Mutating a minibinder against dodecin

The target was dodecin, with the sequence: MTAVKIIKVLGTSTESWEDAAHEAVSEASKTVDNISGVEIRDHTAKVEDGSITEYKATVEVAFPVRDGS

The starting minibinder had the sequence: MLTIKAKIITRFPPDTVLRLIVPILGSVSGEVRFRITERYDLEDGGIIYVIEVSIEMPDDEEEAENIADSLRENGFTDVEIEED

The two are predicted to dock like this:
Amino acid sequence: MTAVKIIKVLGTSTESWEDAAHEAVSEASKTVDNISGVEIRDHTAKVEDGSITEYKATVEVAFPVRDGS
Amino acid sequence: MLTIKAKIITRFPPDTVLRLIVPILGSVSGEVRFRITERYDLEDGGIIYVIEVSIEMPDDEEEAENIADSLRENGFTDVEIEED
């Protein structure tokens, strides 16, 4: 029997939401081993004078746990 | 700060929608947030997204109305300007 825990992680990038999400997942993987699902919940971009200067991705990361580690 | 809220139903993901919004903003600086509220996977492999968009910008009512009008011309619906 496996419970699933979900955490929210914010990633940022100057390049893309994909990079921002990858950074968020990479950071999460430092503390959890068996990531079973990843979902981007929010996409945010800063725009300054016609240029995109920052991407932010709020990512929900799912992983199995037995008693909430 | 003013927030322009809008909705779009589109086959395009947020990255493509952002590229549509950037020229609409012109020289205005702001923060654009996208929330996918619904996603429909079609049998041909296509996807339809329902996206809520929020644009936070400096307190310039005339410019916000220009942006809102441009969003409406580009297929965005439920376009509203909120003062916060």

All structures and binding effects described here are computed estimates, and only experiments could confirm them.

The binder mutation F34->Y was predicted to be severely damaging. Like phenylalanine, the tyrosine lay against target W17 and H43, and its strand kept a backbone hydrogen bond to H43. Binder S29 gained contact with target E48, but P14, in the binder's first helix, lost both W17 and H43. The added hydroxyl may have been hard to accommodate beside these rings.

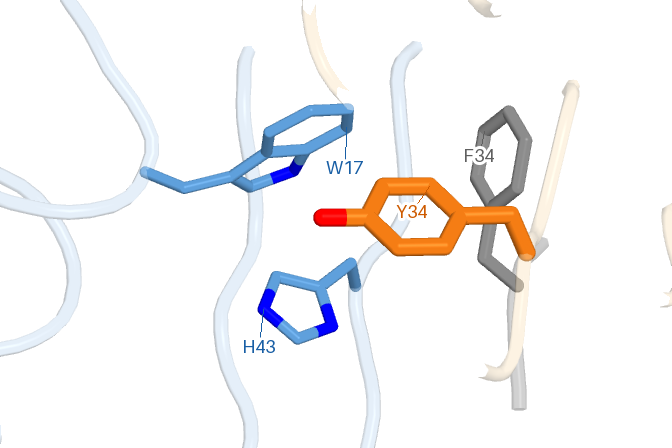
F34->Y beside target W17 and H43, with the old side chain gray, the new one orange and target residues blue. Throughout, dashed lines are the polar contacts of just the one model drawn; the description keeps to bonds found in a majority of the models.

Combining P14->Q and V22->H in that helix was predicted to be damaging. Q14 added a hydrogen bond to target H43, while H22 traded valine's nonpolar contacts with target V47, G50 and I52 for a hydrogen bond to the G50 backbone. The new bonds probably did not repay the lost hydrophobic contact, although either mutation could have been responsible.

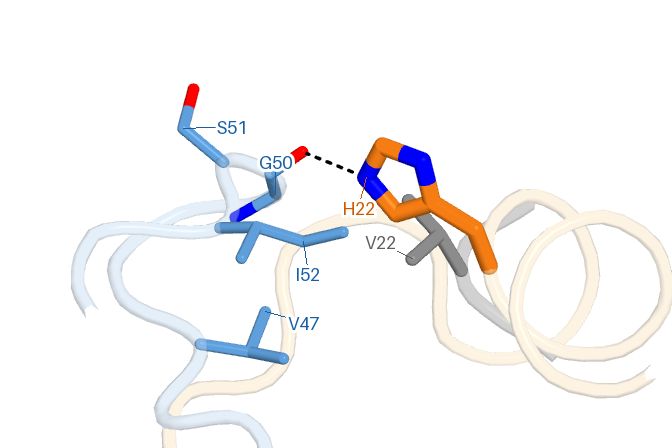
V22->H with target V47, G50, S51 and I52.

A variant with F34->R and I36->K was predicted to be highly damaging. R34 kept the backbone bond but gave up the side-chain contacts with target W17 and H43, and K36 made no lasting contact. Binder P14 also lost those two residues, and L18 lost target A45. Flexible, charged side chains seemed poor replacements for hydrophobic ones here.

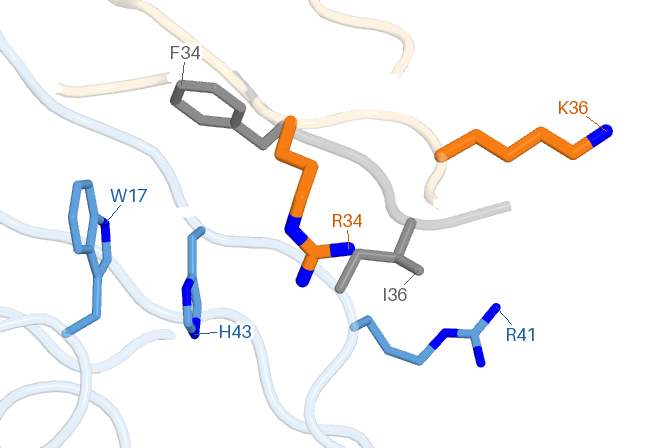
F34->R and I36->K with target W17, R41 and H43.

R33->H, on the same binder strand, was predicted to be tolerated. A salt bridge to target D42 gave way to a hydrogen bond and close contact with target T44, apparently an even exchange. The starting sequence remained the best design so far.

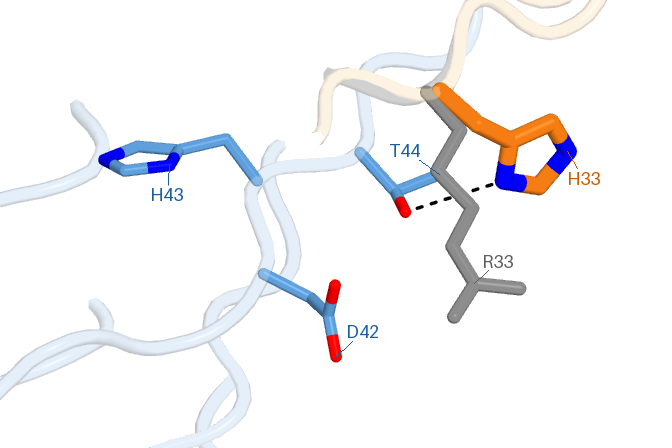
R33->H with target D42, H43 and T44.

Pairing L25->F with F34->Y was predicted to be very damaging. F25 met target V47 as leucine had. Y34 formed a further hydrogen bond to target H43 but left W17, as did binder P14 and D15. Since the tyrosine alone had fared so badly, little could be concluded about F25.

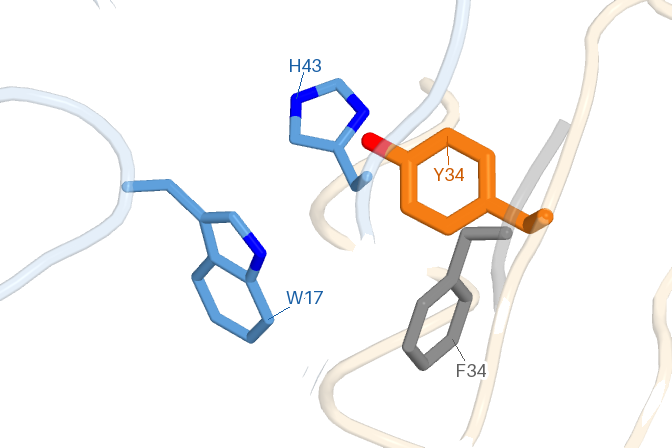
F34->Y with target W17 and H43.

For D15->H with F34->H, the prediction was again severely damaging. Both original residues had touched target W17, but this variant could not be placed reliably on the target, so there were no contacts to explain the result.

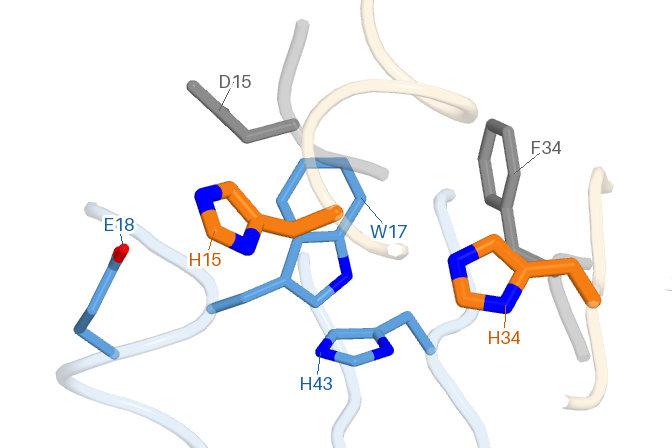
F34->H and D15->H with target W17, E18 and H43.

L18->A and E31->K together were predicted to be damaging. From the helix, leucine had spanned target W17, A45 and I52, whereas alanine reached only W17. Reversing the charge at strand position 31 removed a salt bridge to target K56 and contact with T44, and binder R35 also lost its bridge to target D42. Both hydrophobic coverage and charge pairing could have mattered.

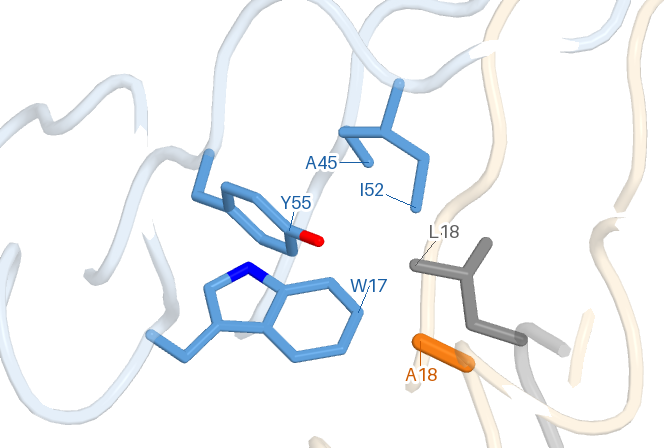
L18->A with target W17, A45, I52 and Y55.

The pair S27->H and R35->I was predicted to be tolerated and was not retained. In a binder loop, H27 gained a hydrogen bond to target D49. Isoleucine gave up arginine's salt bridge to target D42 but also removed a positive charge from beside target R41, so gains and losses may have cancelled.

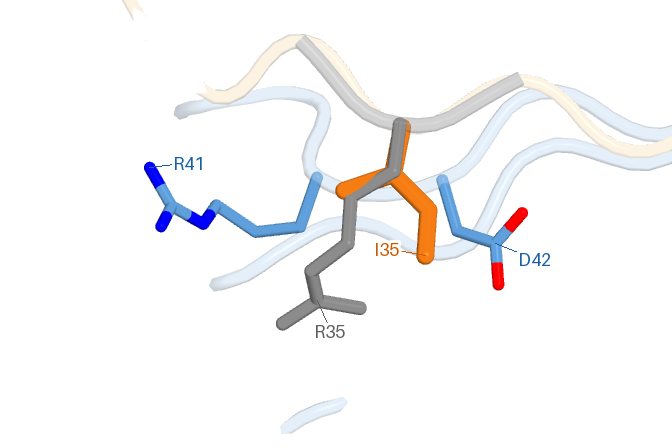
R35->I with target R41 and D42.

F34->L was predicted to be advantageous, and this variant became the best design so far. Leucine kept the contact with target W17 and the backbone bond to H43, while giving up side-chain contact with H43. No new contact accounted for the gain, but a smaller, wholly nonpolar side chain may have fitted more comfortably beside the tryptophan.

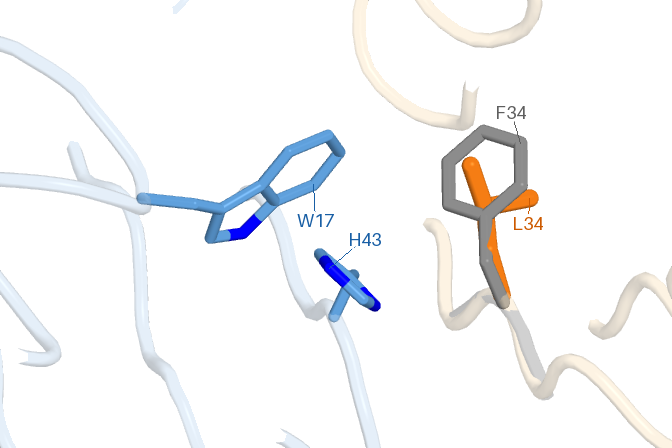
F34->L with target W17 and H43.

On that background, R33->E with L34->P was predicted to be strongly damaging. R33 had by then only grazed target H43 and T44, and glutamate brought a negative charge close to target D42. Proline still touched target W17, but it has no backbone NH to donate, and the bond to H43 disappeared. Binder P14 also lost W17 and H43. Repulsion and broken strand pairing were both plausible causes.

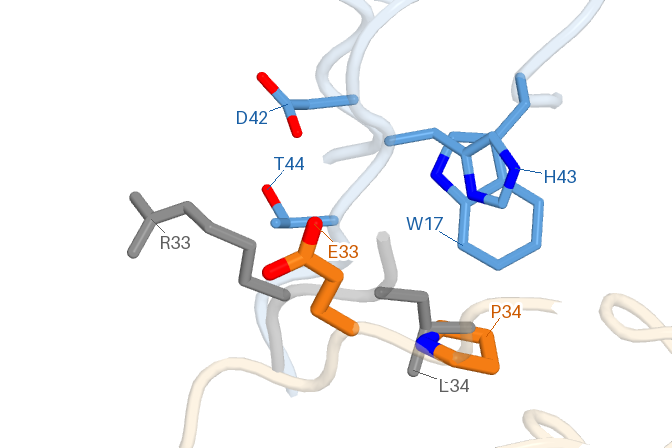
R33->E and L34->P with target W17, D42, H43 and T44.

Predictions indicated that V28->T was tolerated, with no gain to carry forward. This loop residue only brushed target V47 before and after, which may explain why a polar side chain of similar shape mattered little.

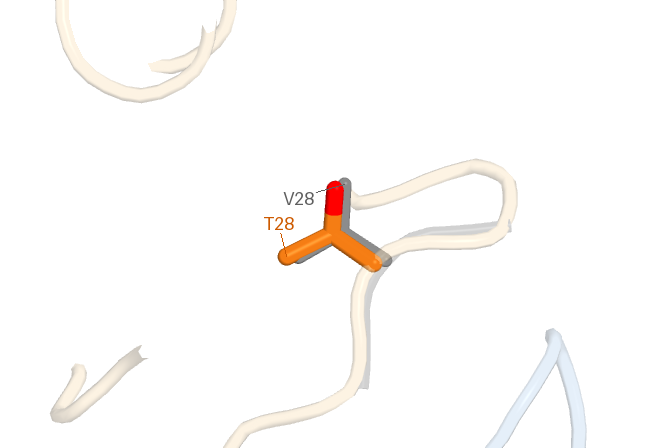
V28->T, with no target residue close enough to be drawn.

The strand mutations E31->D and V32->I were predicted to be damaging in combination. I32 kept the backbone bond to target A45 and added contact with V47, but binder V22 lost target G50. Aspartate preserved the charge at position 31 yet lost target K56 and T44, suggesting that glutamate's reach mattered, though neither mutation was tried alone.

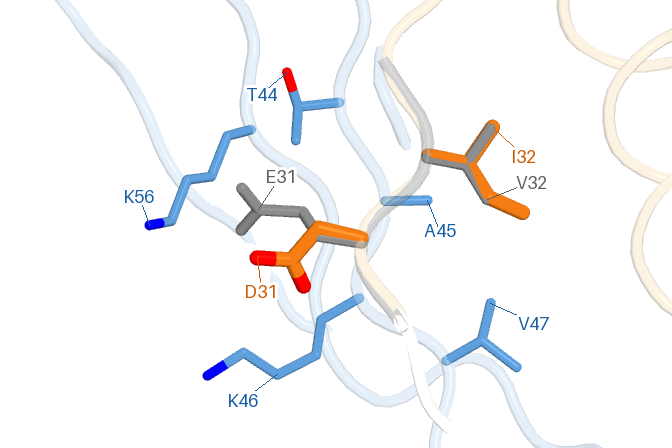
V32->I and E31->D with target T44, A45, K46, V47 and K56.

Introducing V22->Q and L25->V into the helix was predicted to be very damaging. Q22 kept target I52 but lost V47 and G50, and the shorter V25 scarcely reached V47. Together they probably left this hydrophobic patch poorly covered.

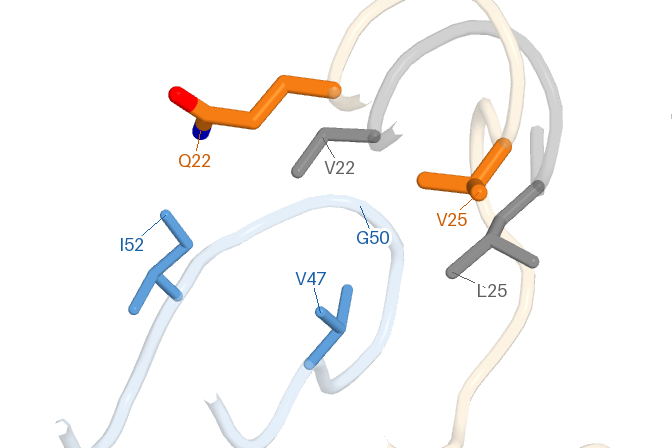
V22->Q and L25->V with target V47, G50 and I52.

G30->A with D84->N was predicted to be advantageous, and both mutations joined F34->L in the best design so far. A30 kept glycine's backbone bond to target V47, and the binder's C-terminal residue 84 had no persistent target contact in either form, so the contacts offered no explanation. Alanine might have stiffened the strand, or removing a negative charge might have helped against this acidic target.

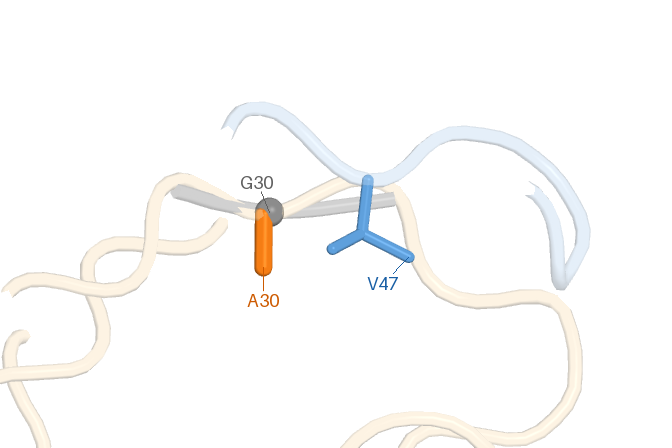
G30->A with target V47.

S29->D with S54->A was predicted to be tolerated and was left behind. Where serine had only skimmed the target, D29 touched target E48 and hydrogen-bonded to the D49 backbone, a gain perhaps offset by placing a carboxylate among acidic residues. Binder position 54 stayed out of contact.

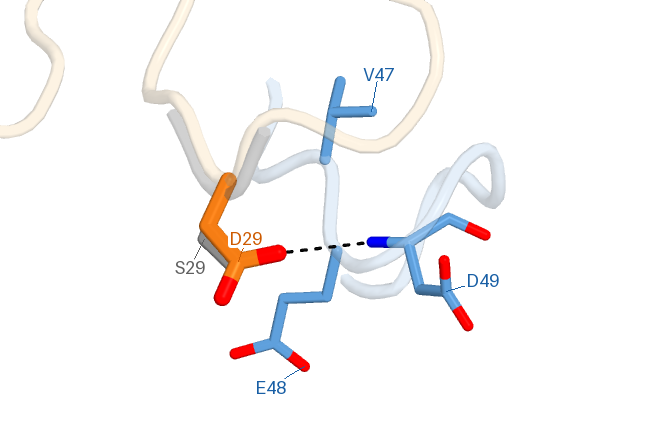
S29->D with target V47, E48 and D49.

K5->R was likewise predicted to be tolerated, leaving the best design so far unchanged. It conserved the charge at a position on the binder's first strand that made no sustained contact with dodecin.

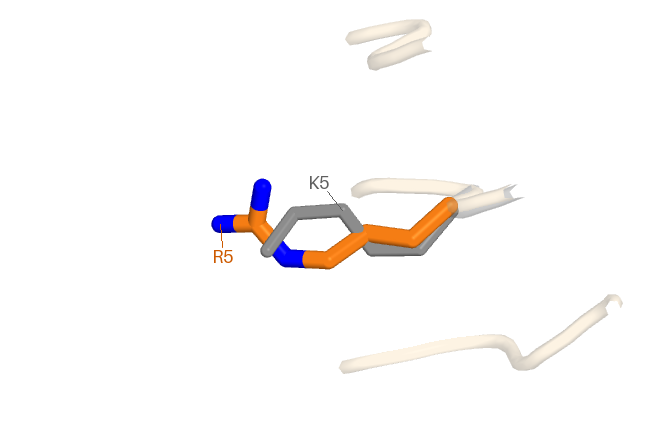
K5->R, with no target residue close enough to be drawn.

The best design overall carried G30->A, F34->L and D84->N, and was predicted to bind better than the start, with a confidently modelled interface. Its sequence was: MLTIKAKIITRFPPDTVLRLIVPILGSVSAEVRLRITERYDLEDGGIIYVIEVSIEMPDDEEEAENIADSLRENGFTDVEIEEN

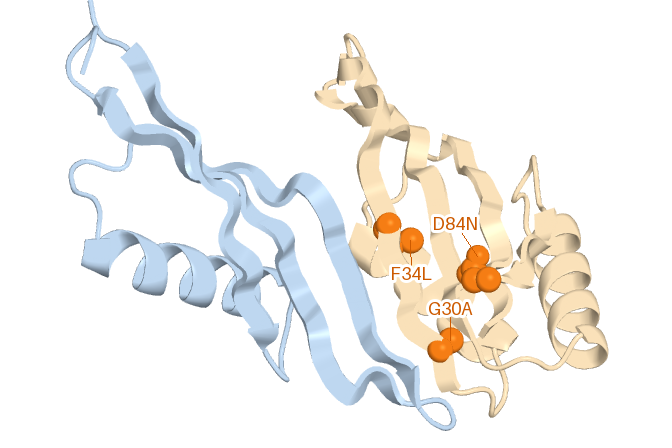
The final complex, with the target pale blue, the binder pale orange and side chains that differ from the start shown as orange spheres.

Against dodecin, the predictions favored a binder strand paired along the target's own, with backbone hydrogen bonds from binder residues 30, 32 and 34 to target V47, A45 and H43. Position 34 did best with leucine. Tyrosine there was damaging, as were the combinations containing arginine, histidine or proline.

They also favored hydrophobic helix residues of sufficient size: L18 against target W17, A45 and I52, V22 against V47, G50 and I52, and L25 against V47. Variants that shortened these or made them polar fared worse even when they gained hydrogen bonds, though each carried a second mutation. Binder P14 rested against target H43 in the final model, where R19 also hydrogen-bonded to target Y55.

Among the charged positions, the predictions supported keeping binder E31, long enough to reach target K56, and suggested avoiding an acid beside target D42. The arginines at binder positions 33 and 35 appeared replaceable, as did residues 27 to 29, so the strand pairing and hydrophobic contacts were the features most worth protecting.